Student: The target is an outer membrane protein beta-barrel domain-containing protein from Gammaproteobacteria.

Target sequence: MKNKTVKLTVCLLTFLAPIAQASDEVKHIPGFFIGTTHFDSETEFTFGVEYEYKFTQDWGAGVVFERTNDAHHGDGTAVALASLYYHPTKSIRLGVGYGEERIGGSHPHNEDLYRISSAYDFHIGDFGIAPTIAVDFIDDEEAIVVGLAITRPF

Starting binder: QEEEEESKKEKFRKVLADLVEFVKEFNEAAKENPDEDEAVIFLKFEAEFALKVAELMPPENAEVLKLFAQFLLALAEAVEEQEEQEQQQQ

Here is the predicted structure of the unmutated complex.
């Protein structure tokens, strides 16, 4: 594939097709996640929802909300974070995020959470299925989240 | 407390540096192999990234990353086989 000439042509023609270019530059990617979180020698089921707004074809920002039941000896946890995403291609999503982990139970509390993530979104019709790995840095420990995101770009 | 914070900061920085290197390697491989399916290239490099992260993690977390890397490689092989069959008629 020789894409270098196309990039030059697009630069020269961007003024001529602004409406079509504008509608293609913005994309909404809601999704549902299922997987597991591995923390402190425990592996627990994790599910969540996510949403990304692509403000360019290569970059987006989004939010992630996840729940891991029975983590921390059955107390359960919830994660809420914001991410910056980089898409080197339409299918690849790399992310760096920041947010909080809320630990439930009789003494609920929050911990700061930093996430580094990588996913590949296989497009199947109107949906995507994306194998995902995330490394979460929570306080002075690490958690590994792996699984599948099911997305519906529009 | 400060030693723990510097350990967490160093691990975060190391993982981020590995991701940046992984992105550079993926971009170079994609440019050198423009006809190869990007999914195959990326899944192989994502598996390498997971294995590098495993070197920085406790053994329990490392085992999860190793299993996930094996899954990514198997998936890349399956995609490669499907792509080859579909491209035979080009």
């Amino acid at each position: 594939m020789k894409n270098k000439t196309v990039k030059l042509t697009v630069c020269l023609l961007t003024f001529l097709a602004p409406i079509a270019q504008a509608s293609d530059e913005v994309k909404h990617i809601p999704g549902f996640f299922i997987g597991t979180t591995h923390f402190d020698s425990e592996t627990e089921f994790t599910f969540g929802v996510e949403y990304e707004y692509k403000f360019t074809q290569d970059w987006g920002a989004g939010v992630v909300f996840e729940r891991t039941n029975d983590a921390h000896h059955g107390d359960g946890t919830a994660v809420a974070l914001a991410s910056l995403y980089y898409h080197p291609t339409k299918s690849i999503r790399l992310g760096v995020g920041y947010g909080e982990e809320r630990i439930g139970g009789s003494h609920p509390h929050n911990e700061d959470l930093y996430r580094i993530s990588s996913a590949y979104d296989f497009h199947i019709g109107d949906f995507g299925i994306a194998p995902t790995i995330a490394v979460d840095f929570i306080d002075d420990e690490e958690a590994i989240v792996v699984g599948l995101a099911i997305t519906r770009p529009f | 407390q400060e030693e723990e914070e510097e350990s967490k900061k160093e691990k975060f920085r190391k993982v981020l540096a590995d991701l940046v290197e992984f992105v550079k390697e993926f971009n170079e491989a994609a440019k050198e192999n423009p006809d190869e399916d990007e999914a195959v290239i990326f899944l192989k490099f994502e598996a390498e990234f997971a294995l590098k992260v495993a070197e920085l993690m406790p053994p329990e977390n490392a085992e999860v990353l190793k299993l996930f890397a094996q899954f990514l490689l198997a998936l890349a092989e399956a995609v490669e086989e499907q792509e080859e069959q579909e491209q035979q008629q080009q």

Tutor: All structures and binding effects here are computed predictions, not measurements.

Student: Say we put E5N, V15F and E38Q into the binder. Predicted gain, loss, or no real change?

Tutor: A predicted loss. Neither design has a reliable pose, so contacts can't explain it. The start remains the reference.

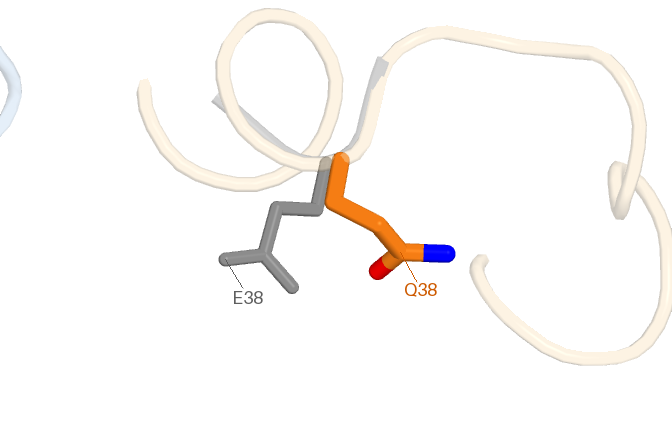
E38Q, with no target residue near enough to draw; close-ups show old side chains gray, new ones orange and target residues blue. Each close-up shows one of several predicted models, with close polar atoms joined by dashes; some don't hold up in repeat predictions, and the text doesn't count them.

Student: Evaluate K8I, F42L and N61D: better, worse, or equivalent?

Tutor: Predicted to be worse, again without a dependable pose.

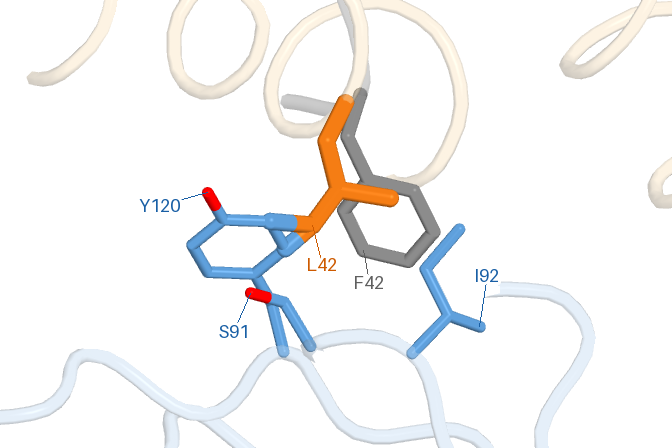
F42L with target Ser91, Ile92 and Tyr120.

Student: Are F12Y, E38H and N61L favourable together?

Tutor: Neutral, by prediction. The binder's placement stays uncertain, and we keep the start.

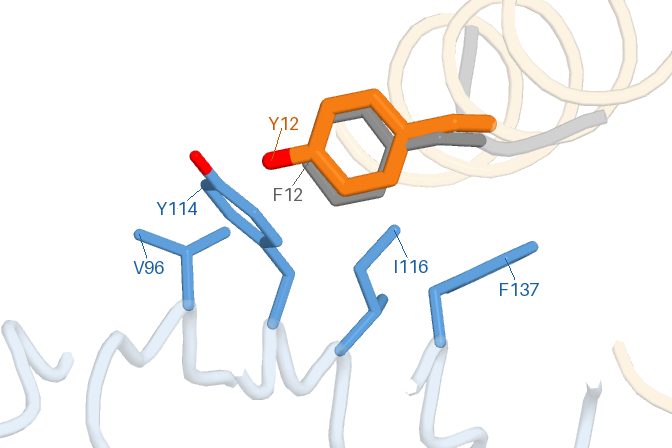
F12Y with target Val96, Tyr114, Ile116 and Phe137.

Student: Are L16R, E38L and A39V harmful or helpful?

Tutor: Harmful, the predictions say, with no trustworthy interface to show why.

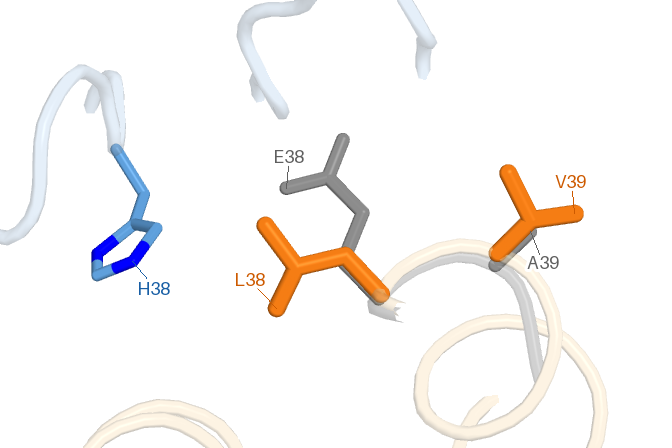
E38L and A39V with target His38.

Student: Suppose we make K8R, F26L and E38Y. Gain or loss?

Tutor: A computed loss, and the pose is still unresolved.

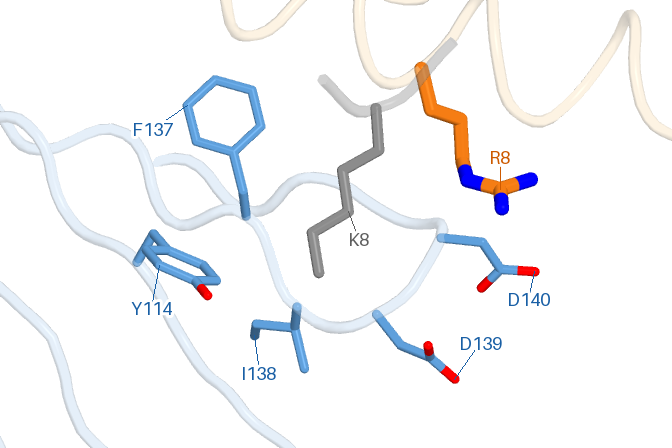
K8R with target Tyr114, Phe137 and Asp139.

Student: How do F22Y, E46S and E60K compare with the start?

Tutor: They give a worse predicted binder, which also lacks a convincing placement.

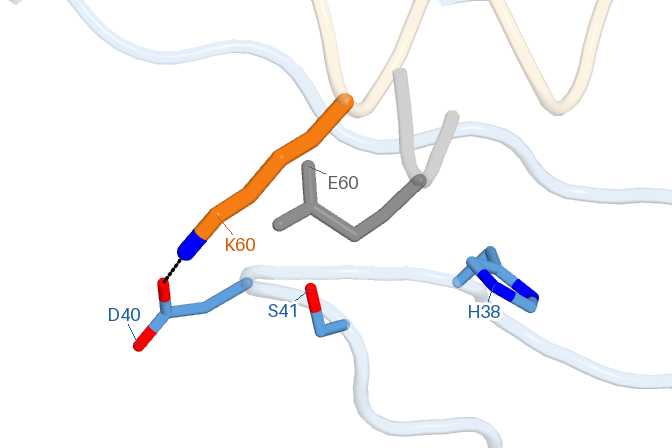
E60K with target His38, Asp40 and Ser41.

Student: Is N61L alone favourable? Binder Asn61, in helix 3, has no contacts we can trust.

Tutor: Yes, the predicted improvement is large, and this mutant becomes the reference. A confident pose appears, with Leu61 against target His38, Glu142 and Ile144. Leucine probably suits the nonpolar parts of those side chains better than an amide does, and it also favors helices. The same change brought no net gain alongside F12Y and E38H, so one or both of those seem to cancel it.

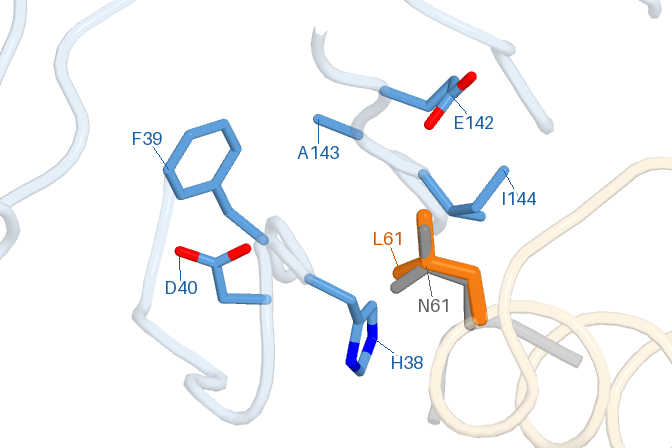
N61L with target His38, Glu142 and Ile144.

Student: Now V15I, N27V and F42Y. In helix 1, Val15 touches target Ile116 and Phe137, and Asn27 grazes target Pro88. In helix 2, Phe42 rests on target Ile92, Leu94 and Tyr120. Harmful or helpful?

Tutor: Very harmful, as modelled, and the pose becomes unreliable. A new hydroxyl may fit poorly in that greasy patch, or isoleucine may crowd position 15, but this mutant can't separate the changes.

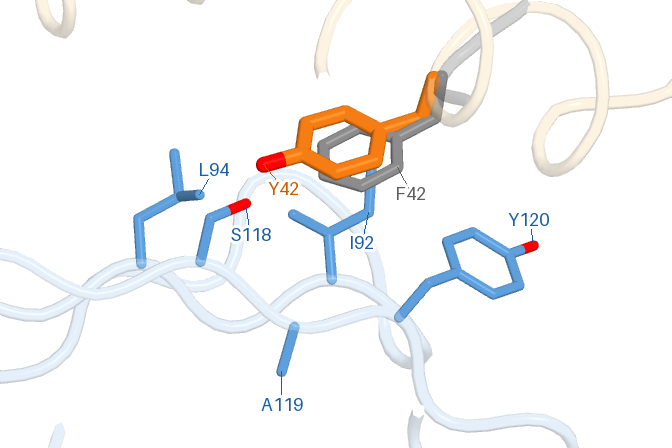
F42Y with target Ile92, Leu94 and Tyr120.

Student: Say we introduce A39L, E60N and F71P. Ala39 touches target Tyr120 and Phe122, and its backbone hydrogen-bonds to that tyrosine. Glu60 brushes target Asp40 and Ser41, and Phe71 brushes target Pro131. Gain or loss?

Tutor: A predicted loss. Leu39 keeps both aromatic neighbours but loses the hydrogen bond. Asn60 gains hydrogen bonds to target Asp40, while Pro71 makes no lasting contact. Proline may distort helix 3, which would fit binder Phe68 leaving target Val146.

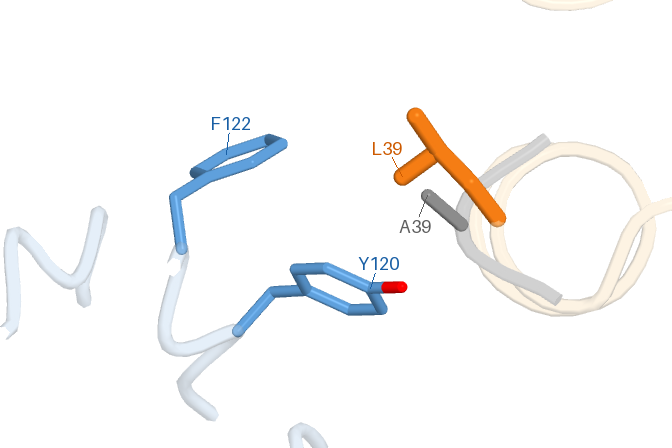
A39L with target Tyr120 and Phe122.

Student: Evaluate F42L, V53A and P58S. Phe42 sits on target Ile92, Leu94 and Tyr120, while Val53 only skims target Val135, and loop residue Pro58 skims target Glu142.

Tutor: A far worse binder by prediction, with no dependable pose. Leucine may cover the patch less well than a ring, though the other changes could unsettle the binder's fold. Every mutant replacing Phe42 has fared worse, but each carries other changes too.

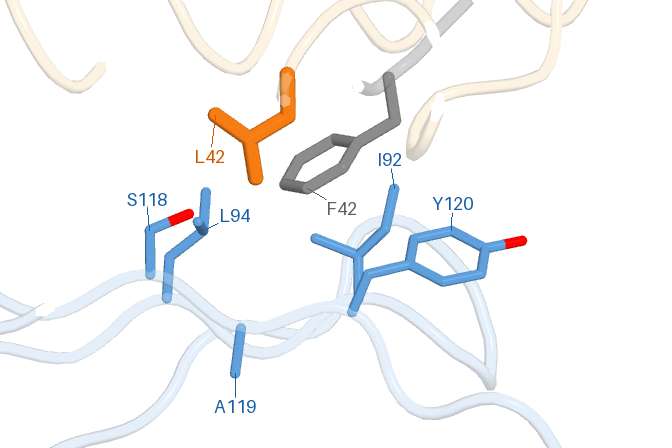
F42L with target Ile92, Leu94 and Tyr120.

Student: Would E5N, E38Q and F68P be favourable? Glu5 has no stable target contact. Glu38 hydrogen-bonds to target Thr89 and Tyr120, and Phe68 lies against target Ile133 and Val146.

Tutor: No, they are predicted to be strongly unfavourable, and confidence in the pose is lost. Proline removes a hydrophobic contact and probably disrupts helix 3. Glutamine may also accept those hydrogen bonds less well than glutamate, so the cause may be shared.

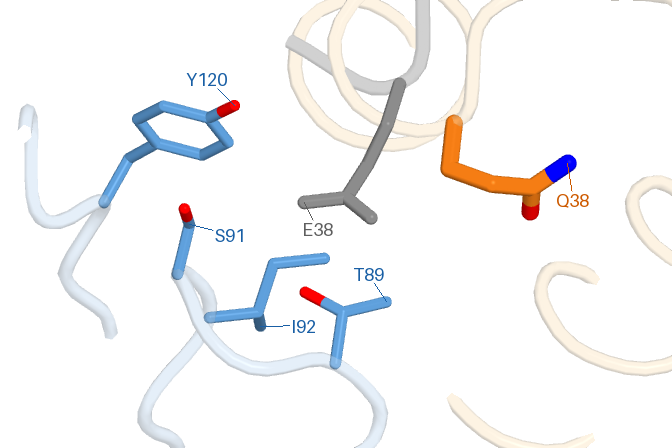
E38Q with target Thr89 and Tyr120.

Student: Is L43V harmful or helpful? Leu43, in helix 2, makes only glancing contact with target Phe122.

Tutor: Very harmful, according to the prediction. Val43 still grazes that ring, and binder Glu46 and Leu65 even gain contact with target Ile133, so the contacts don't explain it. Perhaps the shorter, beta-branched valine supports the helix less well.

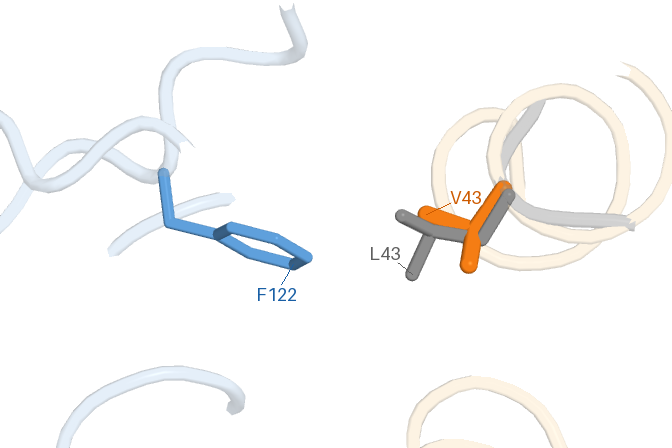
L43V with target Phe122.

Student: Suppose we make L43F, M57L and E60D. Leu43 grazes target Phe122, loop residue Met57 touches target Phe137 and Glu142, and Glu60 brushes target Asp40 and Ser41. Gain or loss?

Tutor: A predicted gain, and all three carry forward into the reference. Phe43 nestles against target Tyr120 and Phe122, while Leu57 keeps only target Glu142. Asp60 touches target Ser41 and hydrogen-bonds to its backbone, perhaps because a shorter side chain positions the carboxylate better. Binder Glu38 loses target Tyr120, however. No single change can be credited.

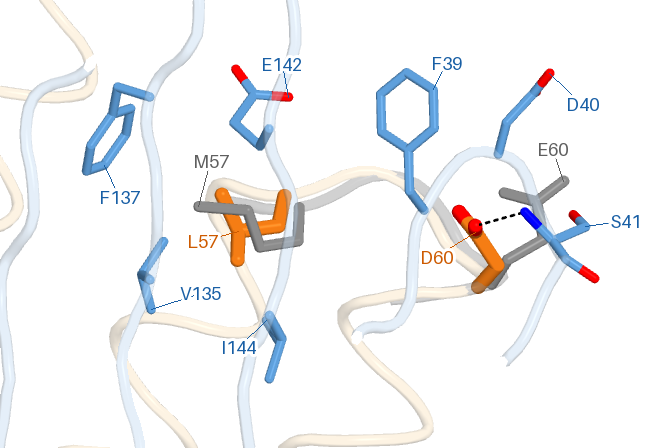
M57L and E60D with target Ser41, Phe137 and Glu142.

Student: Evaluate F22L, L61Y and F68Y. Phe22 touches target Leu94, Leu61 touches target His38 and Glu142 through Ile144, and Phe68 touches target Ile133 and Val146.

Tutor: A better predicted binder, and the new reference. Tyr61 keeps the leucine's partners, adds target Phe39, and hydrogen-bonds to the backbone of target Asp40 and Glu142. Tyr68 keeps its packing and adds a hydrogen bond to the backbone of target Thr132. Leu22 only skims target Leu94 and Ser118, and binder Glu38 regains target Tyr120. The tyrosines plausibly help by combining nonpolar packing with polar anchoring, though neither is isolated.

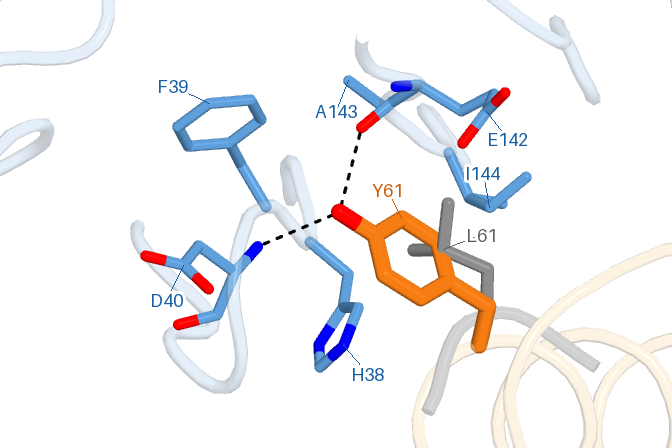
L61Y with target His38, Phe39, Asp40 and Glu142.

Student: Is F43L favourable here? Phe43 lies against target Tyr120 and Phe122.

Tutor: It is predicted to be neutral, so the reference stays. Leu43 touches both rings only lightly, but binder Ala39 gains contact with target Phe122 and a backbone hydrogen bond to target Tyr120, which may compensate. The earlier gain may therefore owe more to M57L or E60D than to the ring at 43.

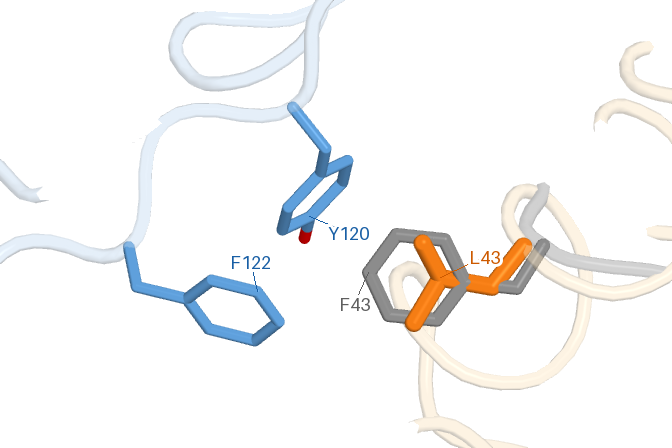
F43L with target Tyr120 and Phe122.

Student: Which design is best overall?

Tutor: The one carrying F22L, L43F, M57L, E60D, N61Y and F68Y. It is predicted to bind far better than the start, with a confident interface.

Final binder: QEEEEESKKEKFRKVLADLVELVKEFNEAAKENPDEDEAVIFFKFEAEFALKVAELLPPDYAEVLKLYAQFLLALAEAVEEQEEQEQQQQ

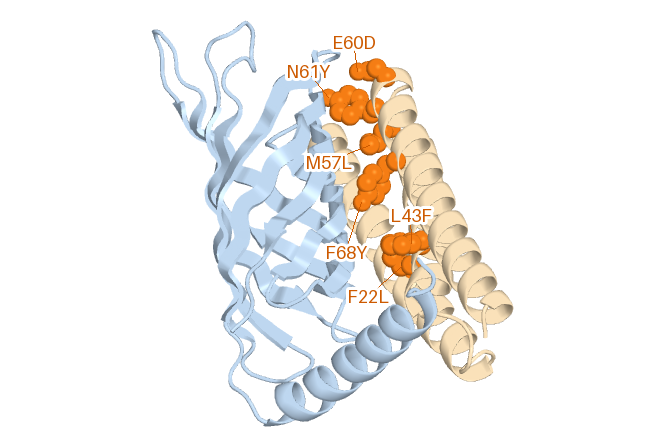
The final complex, with the target pale blue, the binder pale orange and side chains that differ from the start as orange spheres.

Student: What does this target want from a binder?

Tutor: The predictions favor broad hydrophobic coverage of its strands, supported by hydrogen bonds. The clearest evidence is at binder position 61, where leucine far outdoes asparagine beside target His38, Glu142 and Ile144. The best design has tyrosine there and at 68, both reaching the target's backbone.

That design also places Phe12, Val15 and Leu19 around target Ile116, Phe26 by target Pro88, and Phe42 on target Ile92, Leu94 and Tyr120. Binder Glu38 hydrogen-bonds to target Thr89 and Tyr120, Glu46 to target Ser118, and Asp60 to target His38 and Ser41, while Lys11 forms a salt bridge with target Glu142. These roles come from the modelled structure rather than from single changes.

At position 43, the predictions accept leucine or phenylalanine and strongly disfavor valine. More tentatively, since these changes came in groups, they favor keeping Glu38 and Phe42 and avoiding proline in helix 3.